The site on this target, a GIY-YIG domain-containing protein from Actinomycetes, posed a problem of mixed chemistry. Tryptophans and prolines offered nonpolar surface, but lay among charged side chains and exposed backbone groups that are costly to strip of water without a polar partner.

Target: MVDLETPHDTSARLEAYQDVEGLAEWSPWAPFAEALPWAPRLPGVYLFREHDTHRIRYLGMAGERGGGGRPQGLYGGLSVHRTGTGVMSGFAEAALDRALADPAWVEARLGRLRAGHPGRTRDWARDAVLRLAPEVSWTACHERADARHLEVQVDALLRPFGLWNR

Starting binder, a helical protein of 88 residues: SKREKIEKLLKRFKDLGEKGKEENDEFASELEDLLGDDMSKELVKALNEVTIKAFSMALKGDYSEEQYEELEELADELVDIKEELENQ

This is the structural model for those sequences.
């Protein structure tokens, strides 16, 4: 679907992106698969954007510090989107909706089913996110309260501009 | 010492950047483990800056002397902050 904006709406959106950029020291935008291993096990905030339009579509927050053998923090929160356990998240759902509208993508999976290799919901969600090829940017925070505060500020700035968050 | 360990990790990162690939969360995990649970806001901010700089260099494949000098400056700040906390 083409999301056409007026020149004024585009200018307001880009200004909001600059305001968000000024709130913290964000990692460079990079493909999700390349960025994920670098994400710290610290509290923080992360953003997903479309690789082709650079429109920011998802805002996430990780409130726990890592350690103790559990995947926690930004790394843990982002990993959920790679494994497909977030099928019910707005981001994973939106990615899957777009993949399901692609006849070739669906036909390939129908072919797998016919060959005796049915996919599970989490597999399809994971594949749909990979098909989207999102870019991610994150920033670490000292503790949950700081990450929550930053999340609220970013949400207020970005909410008018087409987030896929539920 | 903690300073020496941090400097060794940063040297390892410089070396690994030429070989590429599967190094990964191992660097960040080891650095976080070295710093432990005694994390001030200043220490977390400095760690974030070092990680972001290292990631940016790896992402762009830009391992010029200028980039390494900037990374070393950020690492020195991290070490200075850690030493100040230990002296209090």
């Amino acid at each position: 679907m083409v999301d056409l904006e007026t020149p004024h709406d585009t200018s307001a959106r880009l200004e909001a992106y600059q305001d968000v950029e000024g709130l913290a020291e964000w990692s460079p935008w990079a493909p999700f698969a390349e960025a994920l291993p670098w994400a710290p096990r610290l509290p923080g905030v992360y953003l997903f954007r479309e690789h082709d339009t650079h429109r920011i579509r998802y805002l996430g927050m990780a409130g726990e510090r890592g350690g103790g053998g559990r995947p926690q923090g930004l790394y843990g929160g982002l990993s959920v989107h790679r494994t497909g356990t977030g099928v019910m998240s707005g981001f994973a759902e939106a990615a899957l909706d777009r993949a399901l509208a692609d006849p070739a993508w669906v036909e390939a999976r129908l072919g797998r089913l016919r060959a005796g290799h049915p996919g599970r919901t989490r597999d399809w969600a994971r594949d749909a996110v990979l098909r989207l090829a999102p870019e991610v940017s994150w920033t670490a925070c000292h503790e949950r309260a700081d990450a929550r505060h930053l999340e609220v500020q970013v949400d207020a700035l970005l909410r008018p501009f087409g987030l896929w968050n539920r | 010492s903690k300073r020496e360990k941090i400097e060794k990790l940063l040297k390892r990162f410089k070396d690994l950047g030429e070989k590429g690939k599967e190094e990964n969360d191992e660097f960040a995990s080891e650095l976080e483990d070295l710093l432990g649970d005694d994390m001030s806001k200043e220490l977390v901010k400095a760690l974030n800056e070092v990680t972001i700089k290292a990631f940016s260099m790896a992402l762009k494949g830009d391992y010029s002397e200028e980039q390494y000098e900037e990374l070393e400056e950020l690492a020195d700040e991290l070490v200075d902050i850690k030493e100040e906390l230990e002296n209090q």

Every structure, and every gain, loss or tie reported here, was a computational estimate rather than a measurement. Each design was compared with the parent sequence, the best found up to then.

## Design 1: E23S and A28V

Neither Glu23 nor Ala28, in the binder's second helix, touched the target consistently. Predicted binding after E23S and A28V deteriorated sharply. The complex could not be modelled reliably, and the original contacts offered no explanation.

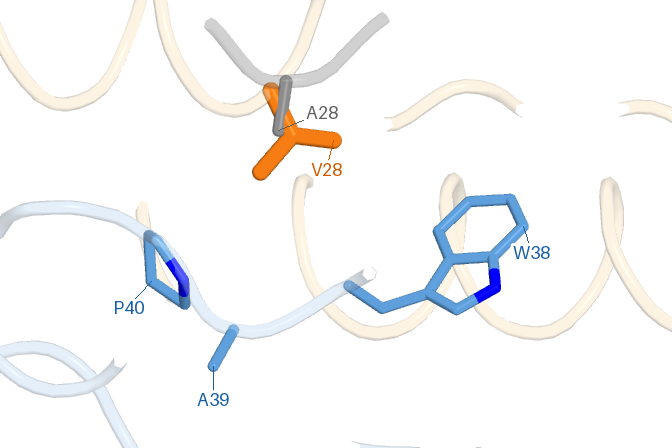
A28V, overlaid on the parent's pose, near target Trp38, Ala39 and Pro40, with the old side chain gray, the new orange and target residues blue. Only one of the repeated predictions is pictured each time, with dashes for its possible hydrogen bonds; the text goes by what most predictions agree on, which may be fewer bonds.

## Design 2: N24D

Binder Asn24, in the second helix, grazed target Pro37. When N24D was introduced, predicted binding declined steeply. No dependable pose emerged; an added charge beside binder Asp25 may have been unfavorable.

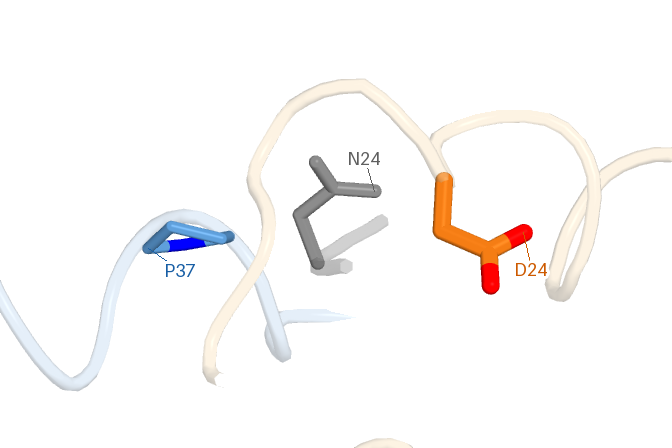
N24D, overlaid on the parent's pose, beside target Pro37.

## Design 3: S40Q

Ser40, in the loop before the binder's third helix, brushed target His142. S40Q was predicted to reduce affinity greatly. The binder's placement became uncertain, perhaps because this loop needed a small residue.

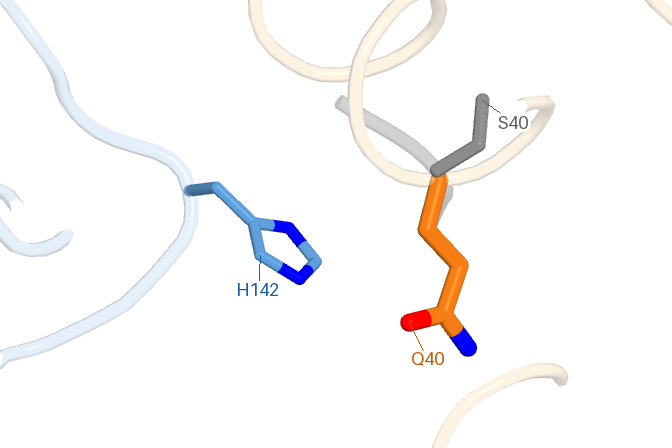
S40Q beside target His142.

## Design 4: E49D and A54L

In the binder's third helix, Glu49 lay against the like-charged target Glu25, and Ala54 against target Trp38. Computationally, the double variant bound far less favorably than the parent sequence. Asp49 remained near Glu25, Leu54 still met Trp38, and binder Asn48 lost its hydrogen bond to the target's Ala140 backbone. Persistent repulsion or added bulk could have contributed.

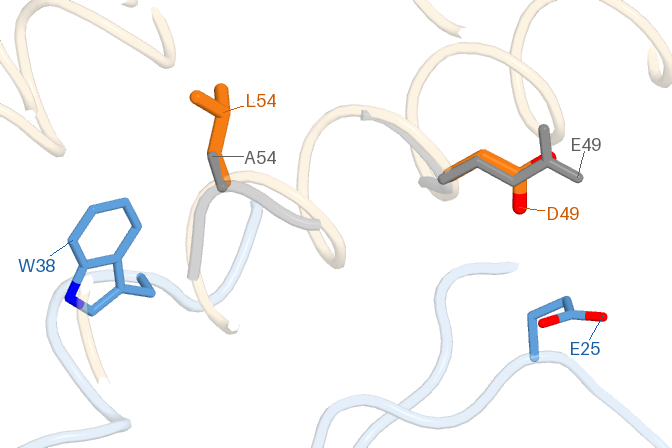
E49D and A54L with target Glu25 and Trp38.

## Design 5: A54F

A54F alone replaced the binder methyl group resting on target Trp38. The binder was expected to grip much more loosely. It found no convincing pose, suggesting too little room for a second ring there.

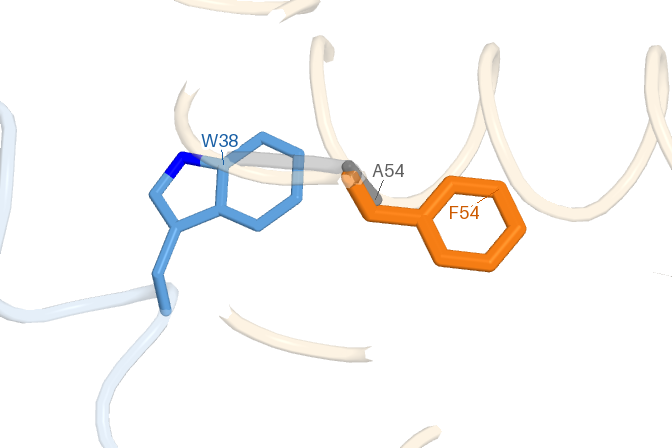
A54F beside target Trp38.

## Design 6: I52Y and L59R

On the binder's third helix, Ile52 contacted target Glu25, Trp26, Ser27 and Trp138, while Leu59 covered target Pro28 and Ala30. Modelled binding after I52Y and L59R deteriorated markedly. The arrangement was unresolved; either a bulky phenol or a new charge might have spoiled this aliphatic packing.

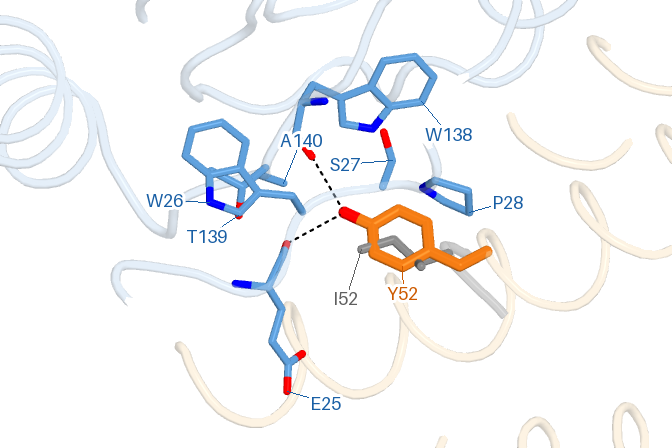
I52Y among target Glu25 to Pro28 and Trp138 to Ala140.

## Design 7: F55L

Binder Phe55, in the third helix, spanned target Pro28, Ala30, Ala35 and Trp38. With F55L, predicted binding fell heavily. No trustworthy complex formed in the model, possibly because this parent depended on the ring's broad coverage.

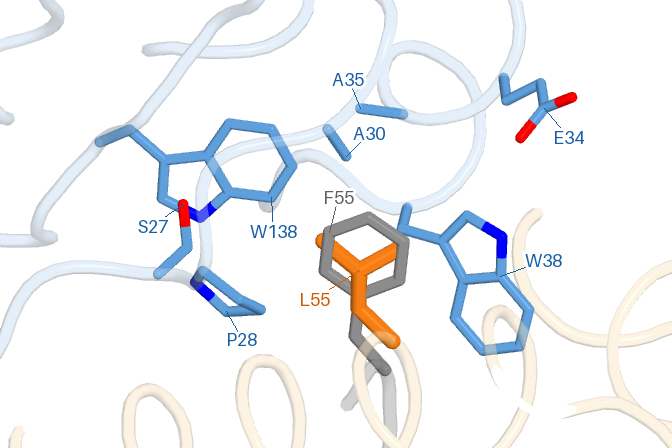
F55L among target Pro28, Ala30, Ala35, Trp38 and their neighbors.

## Design 8: L47Q

Leu47, in the binder's third helix, made only marginal contact with target Leu42. L47Q was predicted to enhance affinity greatly and entered the parent sequence. Gln47 was equally peripheral, but binder Asp25 and Ala28 now reached target Trp38, and binder Val44 reached target Ala140, although the Asn48 hydrogen bond to Ala140 disappeared. The benefit appeared indirect, perhaps a reseating of the helices.

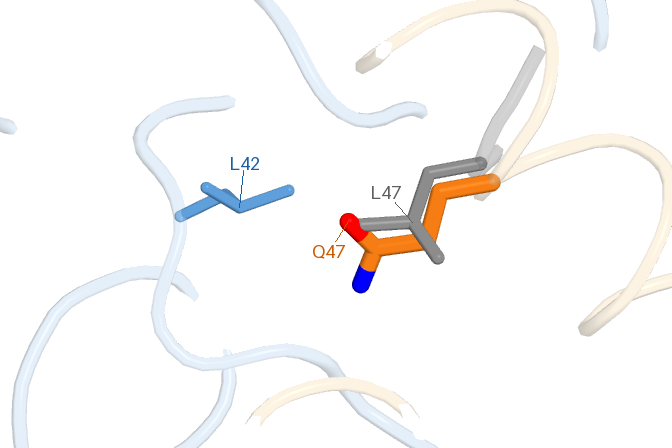
L47Q near target Leu42.

## Design 9: F27I and T51V

In the new parent, the binder's second-helix Phe27 rested on target Trp38, which third-helix Thr51 only skimmed. Computationally, F27I with T51V bound much less favorably. Ile27 had no lasting target contact, and Val51 remained marginal. Binder Asp25 and Ala28 left Trp38, and binder Glu32 stopped packing against target Arg41. Losing the ring plausibly loosened the second helix, though T51V could also have mattered.

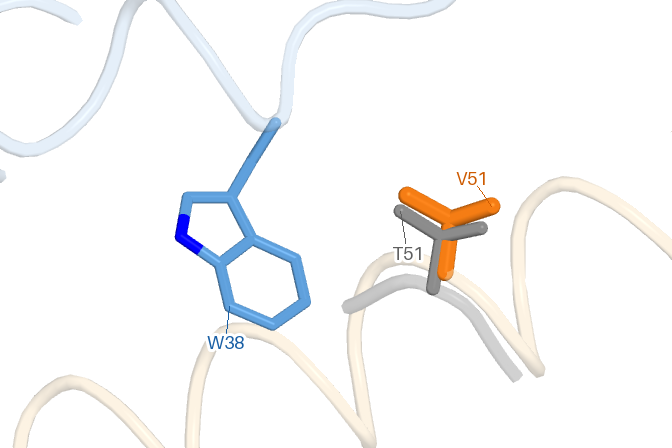
T51V beside target Trp38.

## Design 10: A28V

Binder Ala28 now touched target Trp38. With A28V, the expected grip was about as tight as before, and the parent was retained. Val28 added target Pro40, perhaps offset by lost contacts between binder Asp25 and target Trp38 and between binder Glu49 and target Glu25. The changed parent meant that design 1's decline could not simply be assigned to E23S.

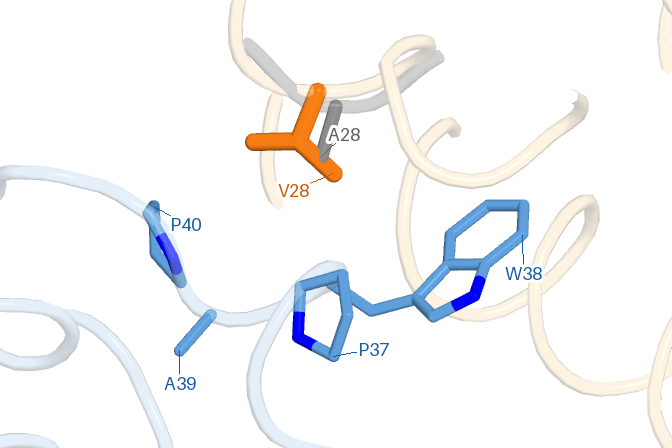
A28V beside target Pro37, Trp38, Ala39 and Pro40.

## Design 11: M39N and A54S

Binder loop residue Met39 hydrogen-bonded through its backbone to target His142, while binder Ala54 met target Trp38. Predicted binding after M39N and A54S deteriorated substantially. Both interactions survived, but binder Asp25, Val44 and Glu49 lost packing against target Trp38, Ala140 and Glu25, respectively. Either polar replacement might have unsettled the fit.

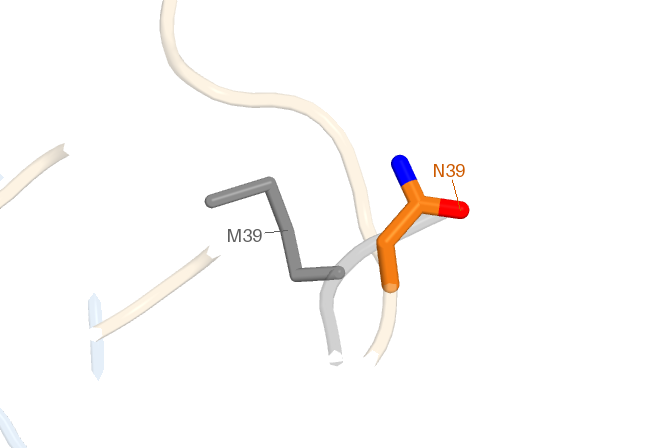
M39N, with no target residue close enough to be drawn.

## Design 12: S40E and A58G

Binder Ser40 lightly touched target His142, and third-helix Ala58 lay against target Trp38. When S40E and A58G were introduced, modelled binding declined sharply. Glu40 stayed peripheral, Gly58 lost contact, and binder Asp25 and Val44 slipped from target Trp38 and Ala140. Glycine removed a methyl group and may have weakened the helix, but enlarging Ser40 was also suspect after design 3.

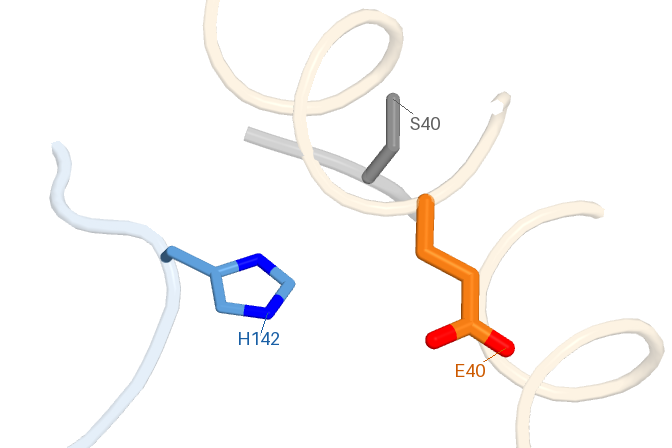
S40E beside target His142.

## Design 13: K41Y

Lys41, early in the binder's third helix, leaned on target His142 and formed a salt bridge with target Asp146. K41Y was predicted to reduce affinity considerably. Tyr41 kept the His142 packing and added a backbone hydrogen bond to it, but the charge pair vanished, a likely cost. Binder Asp25 and Glu49 also lost packing against target Trp38 and Glu25.

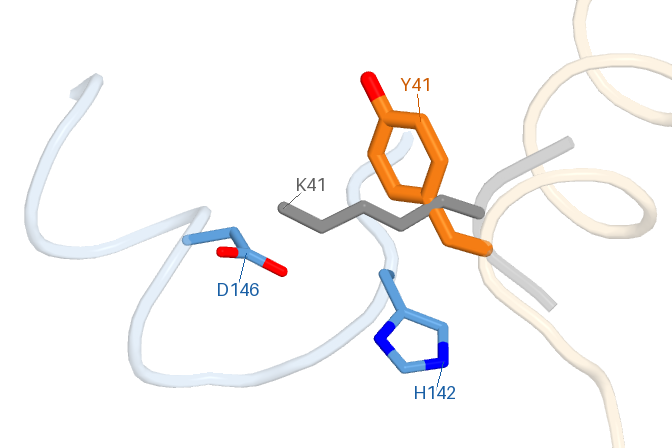
K41Y with target His142 and Asp146.

## Design 14: N48H and E49K

Binder Asn48, in the third helix, hydrogen-bonded to the target's Glu25 backbone and touched target Ala140; binder Glu49 still faced Glu25's negative charge. Computationally, N48H with E49K bound more favorably, and both joined the parent sequence. His48 preserved those interactions, added packing on target Trp138 and Thr139, and hydrogen-bonded to Thr139. Lys49 lay against Glu25 without the repulsion, while binder Val44 left Ala140. Broader strand contact and charge relief were both plausible causes, and could not be separated.

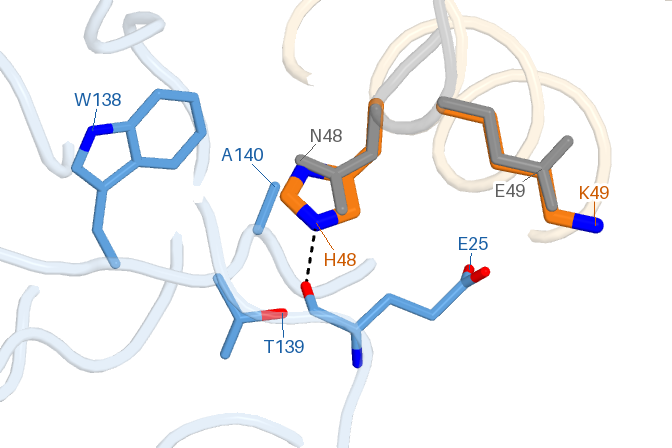
N48H and E49K with target Glu25, Trp138, Thr139 and Ala140.

## Design 15: F55L

Binder Phe55 now covered target Pro28, Ala30, Glu34, Ala35 and Trp38. With F55L, the expected grip was roughly unchanged, and the parent was kept. Leu55 contacted target Pro28, Trp38 and Trp138; binder Val44 regained target Ala140, while binder Ile52 left target Glu25. The contrast with design 7 suggested that the intervening substitutions had reduced dependence on the ring.

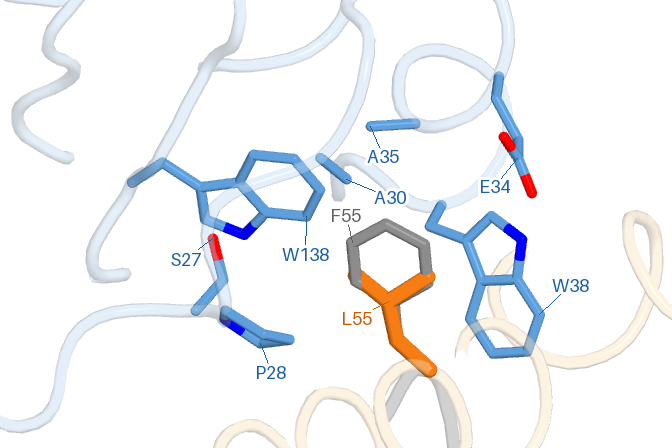
F55L among target Pro28, Trp38, Trp138 and their neighbors.

## Design 16: K49H

Binder Lys49 rested against target Glu25. Predicted binding after K49H deteriorated greatly. His49 hydrogen-bonded to Glu25, but binder Phe13 and Phe27 left target Trp38, and binder Asp25 left target Pro37. A shorter, mostly neutral side chain may have shifted the binder at the expense of that packing.

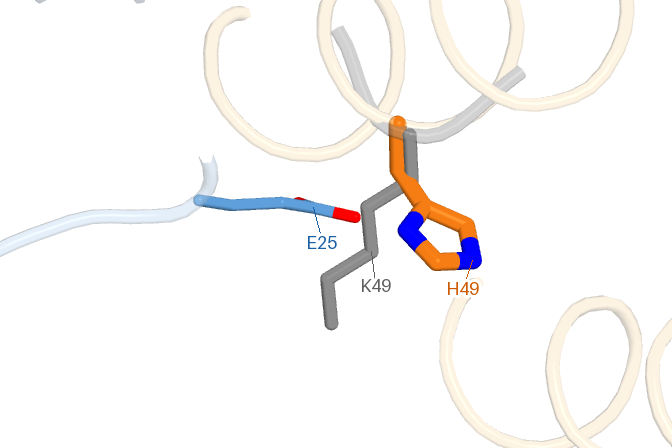
K49H beside target Glu25.

## What the predictions favored

The best design overall was design 14, carrying L47Q, N48H and E49K. It had a confidently modelled interface and was predicted to bind far better than the start.

Final binder: SKREKIEKLLKRFKDLGEKGKEENDEFASELEDLLGDDMSKELVKAQHKVTIKAFSMALKGDYSEEQYEELEELADELVDIKEELENQ

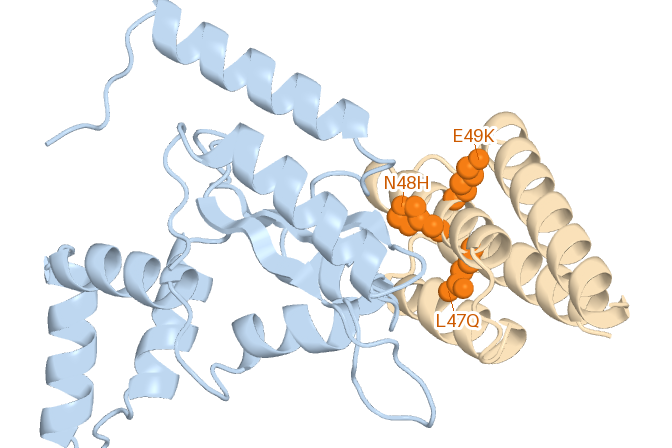
The final complex, with the target pale blue, the binder pale orange and side chains differing from the start as orange spheres.

The predictions favored a nonpolar enclosure for target Trp38, built from binder Phe13, Phe27 and Phe55 and small residues at 28, 54 and 58. Valine at 28 and leucine at 55 were tolerated only in later parents. Binder Ile52 and Leu59 extended the aliphatic cover toward target Trp138 and Pro28.

Around this patch, the favored binder used polar side chains: Glu32 paired with target Arg41, His48 linked the target's Glu25 backbone to Thr139, and Lys49 faced Glu25. Binder Met39, Lys41 and Val44 met target His142, and glutamine was preferred to leucine at binder position 47.

On the binder, the predictions argued against bulk at 54, larger residues at 40, aspartate at 24, tyrosine at 41 and histidine at 49, where a new hydrogen bond did not make up for what was lost.